Side-chain swaps in a minibinder against a Sphingomonas DUF4440 domain-containing protein

A surface that mixes nonpolar and charged groups asks a binder to cover hydrocarbon without stranding charges away from water. The site on this DUF4440 domain-containing protein, from an unclassified Sphingomonas, posed that problem: prolines, aromatic rings and aliphatic side chains lay among acidic and basic residues. All structures and binding effects described here were computed, and none was measured.

Target sequence, possibly one domain of the protein: MRYSSTYAGRFRRMIGISAVAAIMALAGESAAHPSRSASEPFVPLLRGFLDAERDFDQAGIAARITQDYVEVSPIGEVDERERMLGFYALANKRAAPAIALDEVTTQVVRDAATVTARLGYSVPGPDGQVRMIVMRGGFVFRRERGNWKIAFAQYTPIRPSKSGR

Starting binder, 71 residues: MNPPFTPVVIKAILEMAAELLEDNPDISEEDRAMVQKILDKAFSGPLDFNDPDLDSEIEKLLNAIEKYDEQ

The two are predicted to dock like this:
Amino acid sequence: MRYSSTYAGRFRRMIGISAVAAIMALAGESAAHPSRSASEPFVPLLRGFLDAERDFDQAGIAARITQDYVEVSPIGEVDERERMLGFYALANKRAAPAIALDEVTTQVVRDAATVTARLGYSVPGPDGQVRMIVMRGGFVFRRERGNWKIAFAQYTPIRPSKSGR
Amino acid sequence: MNPPFTPVVIKAILEMAAELLEDNPDISEEDRAMVQKILDKAFSGPLDFNDPDLDSEIEKLLNAIEKYDEQ
Repeated sequence: MRYSSTYAGRFRRMIGISAVAAIMALAGESAAHPSRSASEPFVPLLRGFLDAERDFDQAGIAARITQDYVEVSPIGEVDERERMLGFYALANKRAAPAIALDEVTTQVVRDAATVTARLGYSVPGPDGQVRMIVMRGGFVFRRERGNWKIAFAQYTPIRPSKSGR
Repeated sequence: MNPPFTPVVIKAILEMAAELLEDNPDISEEDRAMVQKILDKAFSGPLDFNDPDLDSEIEKLLNAIEKYDEQ
């Protein structure tokens, strides 16, 4: 994987985000749940998940993800639930950046929802300047025992020079 | 003094640094060698989030990304 990152990693990253959003968007336009989807606050749910990661709140993360949760990391690793939770063990706790959410899209079909967001991570620079690390996040929410939880996440880092559109 | 490099941010910076090498043929040989050395170490096995060198290595990668993205 690493020695193919010049080729496969970039290719996989773009396909993952586009494919998930396109599928859910098409299904969402035909769904029978327009008024129910409007009442589900996915931005606060996503914020709660990101805040739990920021705080290394492993129990808070676990409460917000499905039992079969899978994540595709920025470097293309596939991490199942327990491996991902392990990254946020208290022994690994570190200072965390502020995270800005914007450019949020939401499509809901029955008990599933696709949410995409632009995630801005504020990191202090050497001279007190703020440095921004930006990713596009794609999230699939699913109801689990009546509660919306994240079932899938994927992250695509965005360099400023590449996003110049 | 401790930059807030959490697991997902570290991985984002690693990927952006790998892209820097692919996308910037004009990167200096010194910067290319430094970036490649850090990436080779980071991908040689599971990341050790308690490695005392990790924050300084990630900082060097981020500095390189910023240097060439401002051109």

The binder met the target mainly through its N-terminal loop and first helix, with further contacts from the second helix, the loop after it and the third helix. Each round applied several swaps to the template, meaning the best design so far, and was compared with it.

In round 1, with Ala12→Pro + Ile13→Leu + Glu22→Asp + Asp69→Trp, the binder was predicted to hold the target much less firmly. Pro12 kept alanine's contacts with target Pro74, Met135 and Pro157 and added Ile133, but proline lacks the amide hydrogen that a helix needs. Distortion of the first helix could explain why binder Pro7 left target Phe87 and Tyr88. In the third helix, Trp69 rested against target Arg159 but gave up aspartate's salt bridge to it and a hydrogen bond to Ser161. Either swap could have been costly, and the starting design remained the template.

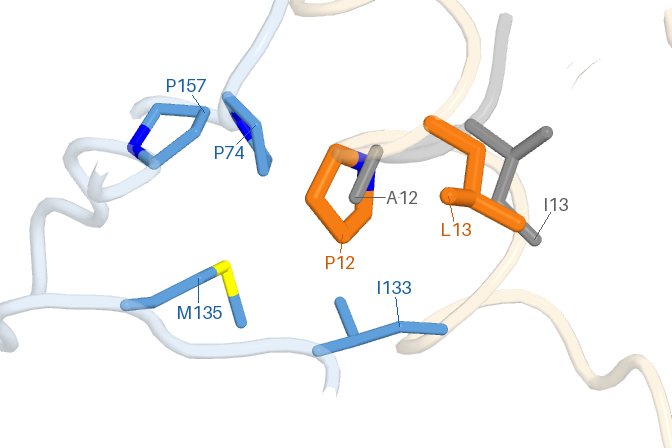
Ala12→Pro and Ile13→Leu beside target Pro74, Ile133, Met135 and Pro157, with old side chains gray, new ones orange and target residues blue. Dashes in these pictures mark polar contacts in a single prediction; the description keeps to bonds found in a majority of the models.

In round 2, the Glu22→Asp + Asp40→Asn variant's engagement with the target likely remained steady. Glu22, in the first helix, had only grazed target Thr6, so shortening it forfeited little. Asp40, in the second helix, lost its salt bridge to target Arg2, and binder Asp23 lost its bridge to target Arg159. These pairs appeared dispensable, perhaps because water competes well for peripheral charges. The template was unchanged.

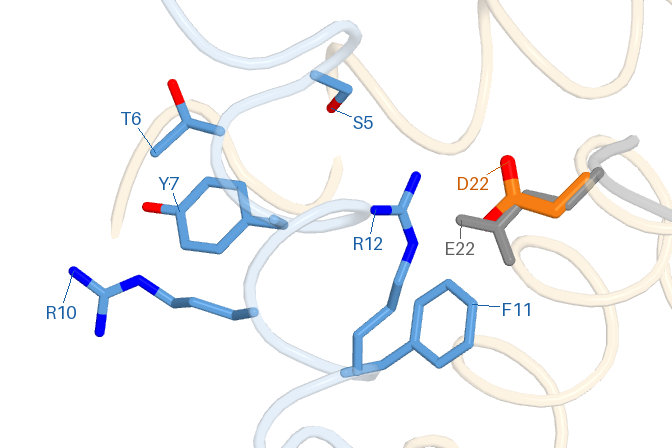
Glu22→Asp near target Thr6, Tyr7 and Arg10.

In round 3, our model suggested that Ala12→Asn + Leu14→Ala did not appreciably affect recognition of the target. Asn12 kept alanine's partners and reached target Ile133, although binder Met16 slipped off target Pro157 and Arg159. Position 14 only brushed target Ile75 with either side chain. The first helix evidently had room for a modestly larger, polar residue at position 12, but neither swap was kept.

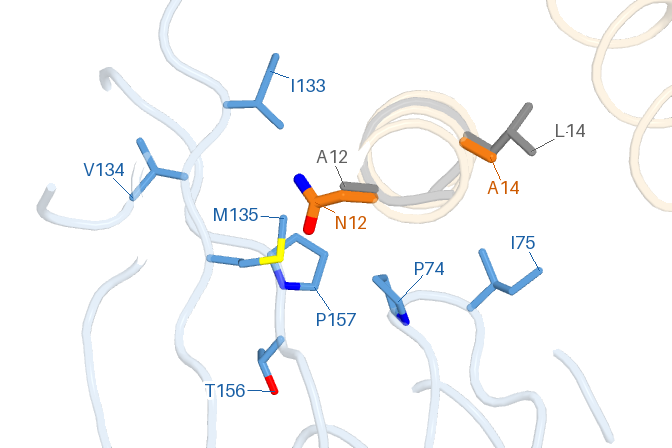
Ala12→Asn and Leu14→Ala with target Pro74, Ile75, Ile133, Met135 and Pro157.

In round 4, with Val9→Phe + Lys11→Ile, the modelled binder held the target far less firmly. Val9, early in the first helix, had rested on target Tyr121. Phenylalanine also reached Val123 and Ile133, but binder Pro4 lost target Pro97, Val123 and Pro124, suggesting that the ring crowded out the N-terminal loop. Ile11 stayed against target Pro74 and Ile75 without lysine's salt bridges to Glu77 and Asp79. The two effects could not be separated, and the variant was discarded.

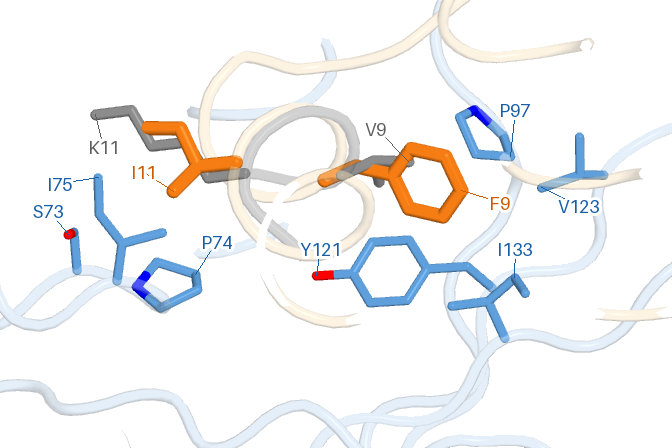
Val9→Phe and Lys11→Ile among target Pro74, Ile75, Tyr121, Val123 and Ile133.

In round 5, the Val9→Met + Ile10→Gln + Phe49→Asp + Asp55→Tyr variant's engagement likely faded sharply. The binder shifted on the target, and the larger residue at position 9 again coincided with binder Pro4 losing contacts. Gln10 made no lasting contact. Asp49 lost both the loop phenylalanine's packing against target Phe87 and its backbone hydrogen bond to Arg94, while Tyr55 exchanged a salt bridge to target Arg94 for contact with Val123 and Pro124. No single cause could be assigned, and the template stood.

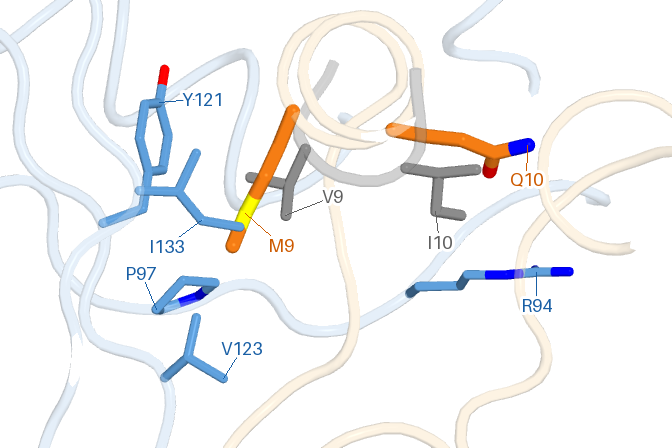
Val9→Met and Ile10→Gln with target Arg94, Pro97, Tyr121 and Ile133.

In round 6, our model suggested that Glu19→Gln + Glu22→Val left recognition essentially unaffected. Glu19 had leaned on target Arg10, whereas neither replacement touched the target consistently, and binder Asp23 lost its salt bridge to target Lys162. The far end of the first helix seemed to depend little on these charges. The swaps were not retained.

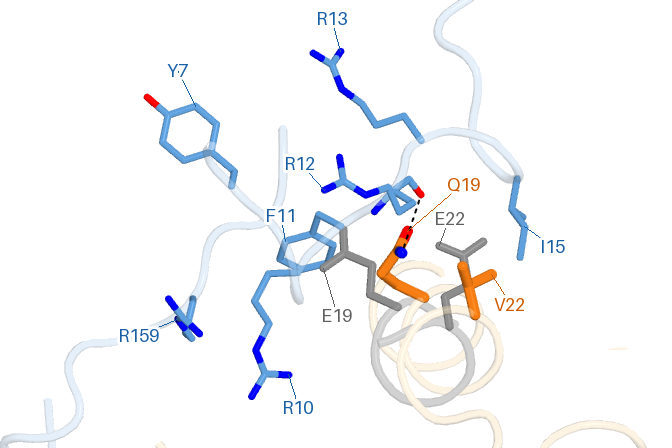
Glu19→Gln and Glu22→Val near target Tyr7, Arg10 and Arg159.

In round 7, with Glu22→Asn + Phe49→Tyr, the binder was expected to hold the target about as firmly. Asn22 had no regular partner. Tyr49 lay against target Asn92 instead of Phe87 but preserved the backbone hydrogen bond to Arg94. Either aromatic ring may therefore have supported this loop in a way that aspartate had not. The template stayed as it was.

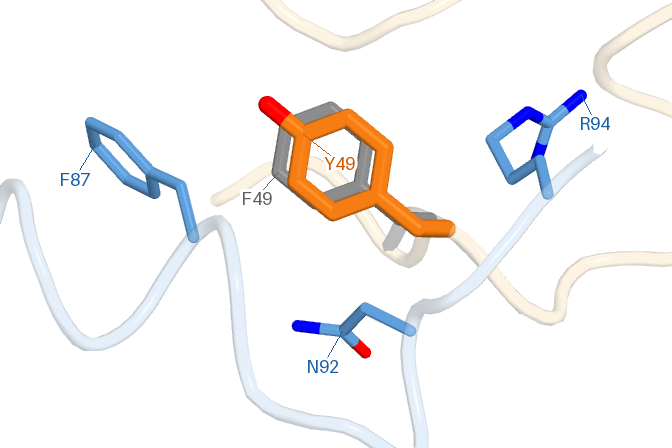
Phe49→Tyr with target Phe87, Asn92 and Arg94.

In round 8, the Glu15→Gln + Glu19→Val + Glu22→Ala + Asp23→Glu variant's engagement likely held steady. Gln15 kept target Pro157 but not Pro74. The other new residues, further along the first helix, made no persistent contact, so the salt bridges from position 23 to target Arg159 and Lys162 disappeared. This acidic stretch again appeared to contribute little, and the variant was set aside.

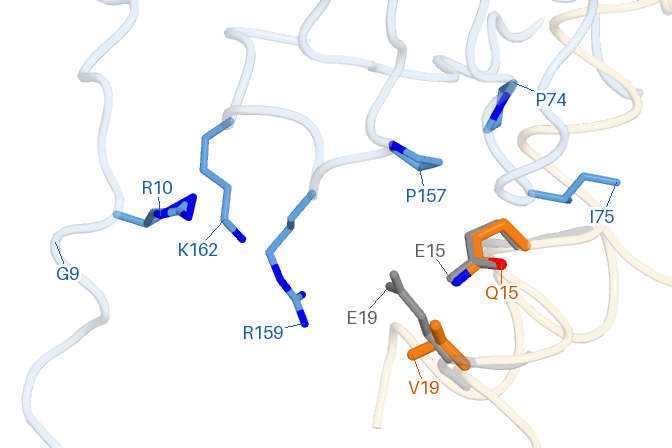
Glu15→Gln and Glu19→Val near target Arg10, Pro74, Pro157 and Arg159.

In round 9, our model suggested that Pro3→Gly + Pro4→Asn enhanced recognition of the target. In the N-terminal loop, Asn4 retained proline's contacts with target Ala95, Ala96, Pro97 and Pro124, gave up Val123 and added a hydrogen bond to the backbone of Ala96. Unlike proline, asparagine can donate hydrogen bonds, which plausibly suited this target loop. Gly3 only skimmed target Pro124, though its flexibility may have helped its neighbour settle. The variant became the template.

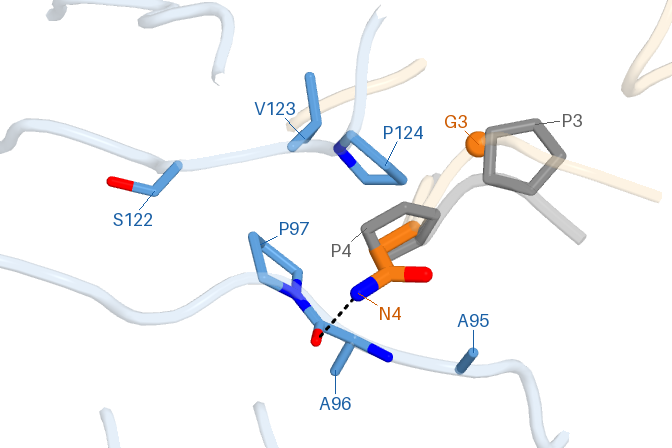
Pro3→Gly and Pro4→Asn against target Ala95, Ala96, Pro97 and Pro124.

In round 10, with Asp23→Glu + Asp40→Glu, the binder was predicted to hold the target about as firmly as the new template. The longer acid at position 23 still paired with target Arg159. At position 40 it lost target Arg2, a partner already shed without evident cost in round 2. Neither swap was carried forward.

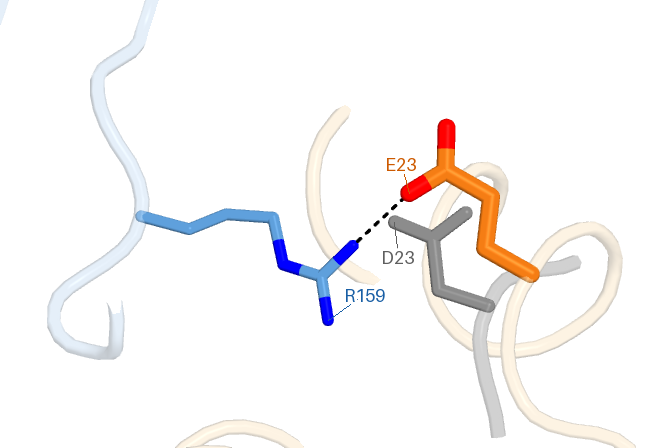
Asp23→Glu beside target Arg159.

In round 11, the Glu19→Ile + Asn24→Asp variant's engagement was likely unchanged. Both original residues had just grazed target Arg159 in this template. Ile19 met target Tyr3, and Asp24, just beyond the first helix, formed a salt bridge to target Lys162. Meanwhile binder Asp23 lost target Arg159 and binder Ala12 lost target Pro157. Gains and losses may have offset one another, and the template was retained.

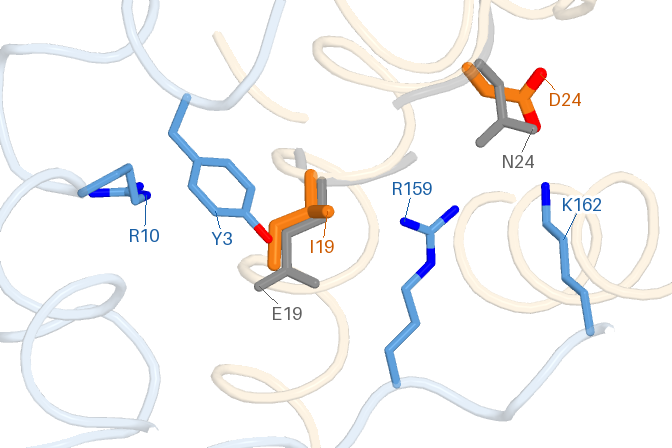
Glu19→Ile and Asn24→Asp with target Tyr3, Arg10, Arg159 and Lys162.

In round 12, our model suggested that Gly3→Ile + Asn4→Phe + Ile10→Glu + Met16→Tyr severely hindered recognition. Ile3 found no partner, Phe4 lost the hydrogen bond to target Ala96 and contact with Pro97 and Pro124, and binder Thr6 came away from target Phe56, Ala96 and Pro97. In the first helix, Glu10 gained a salt bridge to target Arg94, and Tyr16 hydrogen-bonded to the backbone of target Val134 and Ile158. Loosening of the N-terminal loop may have outweighed these additions. The variant was dropped.

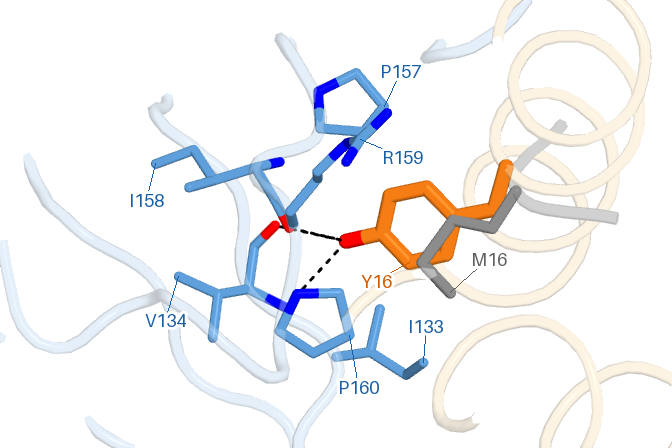
Met16→Tyr with target Ile133, Val134, Pro157, Ile158 and Pro160.

In round 13, with Val8→Lys + Lys11→Met + Glu15→Gln + Glu59→Asp, the binder was computed to hold the target more firmly. Val8 had sat against target Pro74, Tyr121, Met135 and Tyr155. Lysine kept Pro74 and Tyr155, hydrogen-bonded to that tyrosine and formed salt bridges with target Glu53 and Glu71. Its long hydrocarbon stem seemed suited to carrying a charge past nonpolar residues to these acids. Met11 traded the bridges to target Glu77 and Asp79 for packing against Phe87, so losing those bridges was unlikely to explain round 4 alone. Gln15 lost target Arg13 and Pro74, while Asp59, in the third helix, still paired with target Arg131. All four swaps entered the template, with none tested alone.

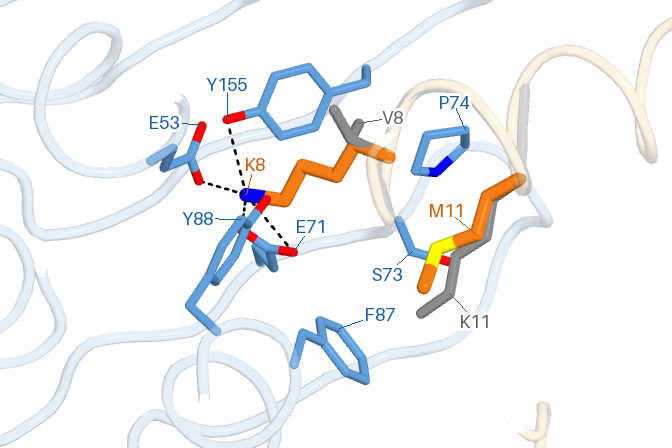
Val8→Lys and Lys11→Met among target Glu53, Glu71, Pro74, Phe87 and Tyr155.

In round 14, the Asn4→Asp + Lys8→Val + Met11→Lys + Asn50→Ser variant's engagement likely faded. The two reversions restored the bridges from position 11 to target Glu77 and Asp79 but removed those from position 8 to Glu53 and Glu71. Asp4, whose carboxylate cannot donate a hydrogen bond, lost target Ala96 and Pro97, and the loop residue Ser50 lost asparagine's hydrogen bond to target Asn92. The result was consistent with a preference for Asn4 and Lys8 but isolated neither. The template was kept.

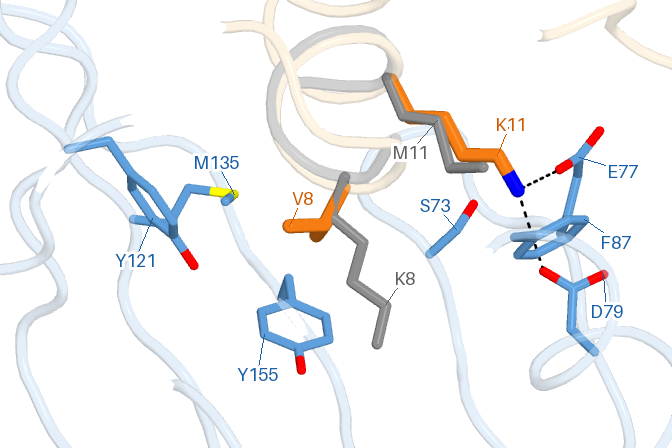
Lys8→Val and Met11→Lys with target Glu77, Asp79, Phe87, Tyr121 and Tyr155.

In round 15, our model suggested that Asn2→Pro + Asp23→Glu made no real difference to recognition. Asn2 had lacked a partner, and proline only brushed target Pro124. Glu23 reproduced aspartate's salt bridges to target Arg159 and Lys162. With the contacts so little altered, the even result was unsurprising, and the template remained.

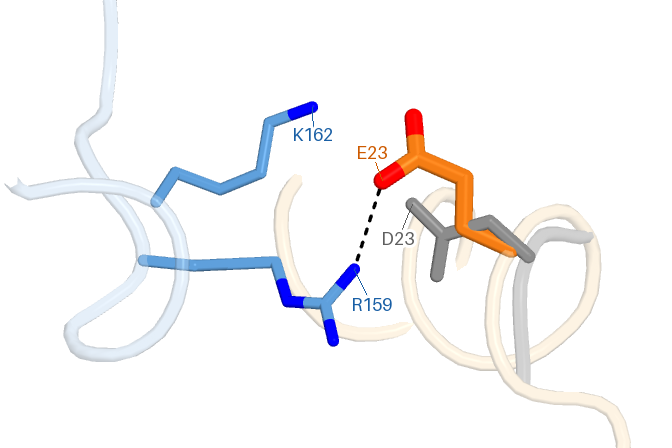
Asp23→Glu with target Arg159 and Lys162.

In round 16, with Asn4→Arg + Thr6→Ser + Ala12→His + Asp69→Asn, the binder was predicted to hold the target far less firmly. Arg4 hydrogen-bonded to the backbone of target Pro124 but abandoned Ala95, Ala96 and Pro97. Ser6, lacking threonine's methyl group, lost target Phe56 and Pro97. His12 added a hydrogen bond to the target Val134 backbone, yet binder Met16 left target Pro157 and Arg159, as it had with the tolerated Asn12. Neutral Asn69 lost the salt bridge to target Arg159. Several anchors appeared to weaken together, and the swaps were discarded.

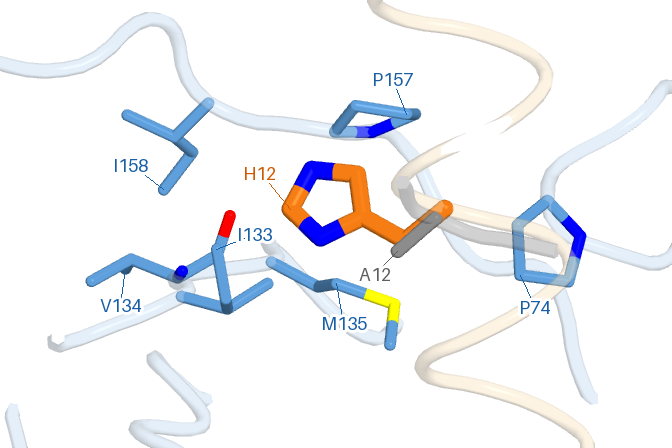
Ala12→His with target Ile133, Val134, Met135 and Pro157.

The best design overall was the round 13 template, carrying Pro3→Gly + Pro4→Asn + Val8→Lys + Lys11→Met + Glu15→Gln + Glu59→Asp. It was predicted to bind far better than the starting design, and its interface was modelled with confidence.

Final binder sequence: MNGNFTPKVIMAILQMAAELLEDNPDISEEDRAMVQKILDKAFSGPLDFNDPDLDSEIDKLLNAIEKYDEQ

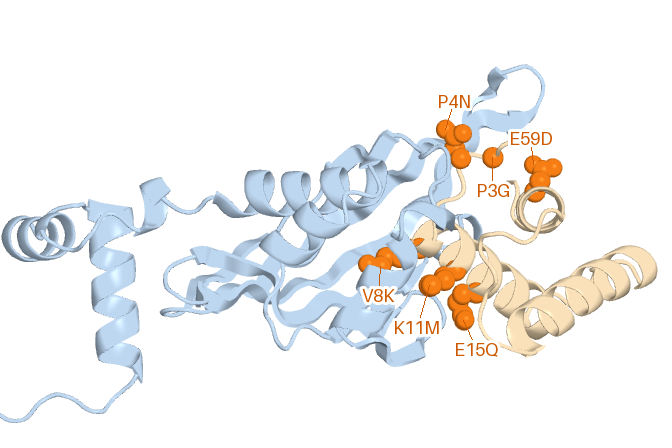
The whole final complex, with the target pale blue, the binder pale orange and side chains that differ from the start shown as orange spheres.

The predictions favored an interface carried by the binder's N-terminal loop and the early turns of its first helix, although grouped swaps left each individual preference an inference. The loop was best served by Asn4, following a glycine and hydrogen-bonding to the target Ala96 backbone, and by Thr6 and Pro7 against target Phe56. The helix favored a long cationic residue at position 8 to reach target Glu53 and Glu71, a compact valine at 9 against Tyr121, a flexible nonpolar residue at 11 against Pro74, Ile75 and Phe87, and a small residue at 12 against Met135 and Pro157. The better designs also kept an aromatic residue at 49 and acids at 55, 59 and 69, facing target Arg94, Arg131 and Arg159 respectively. Binder positions 19, 22 to 24 and 40 tolerated change without predicted gain.

The predictions argued against larger side chains at binder position 9, polar ones at 10, proline or histidine at 12, replacing Asn4 with phenylalanine, aspartate or arginine, and removing the charge at 69, each of which occurred only in poorer variants. Above all, they disfavored new contacts gained while the N-terminal loop lost its hold on the target.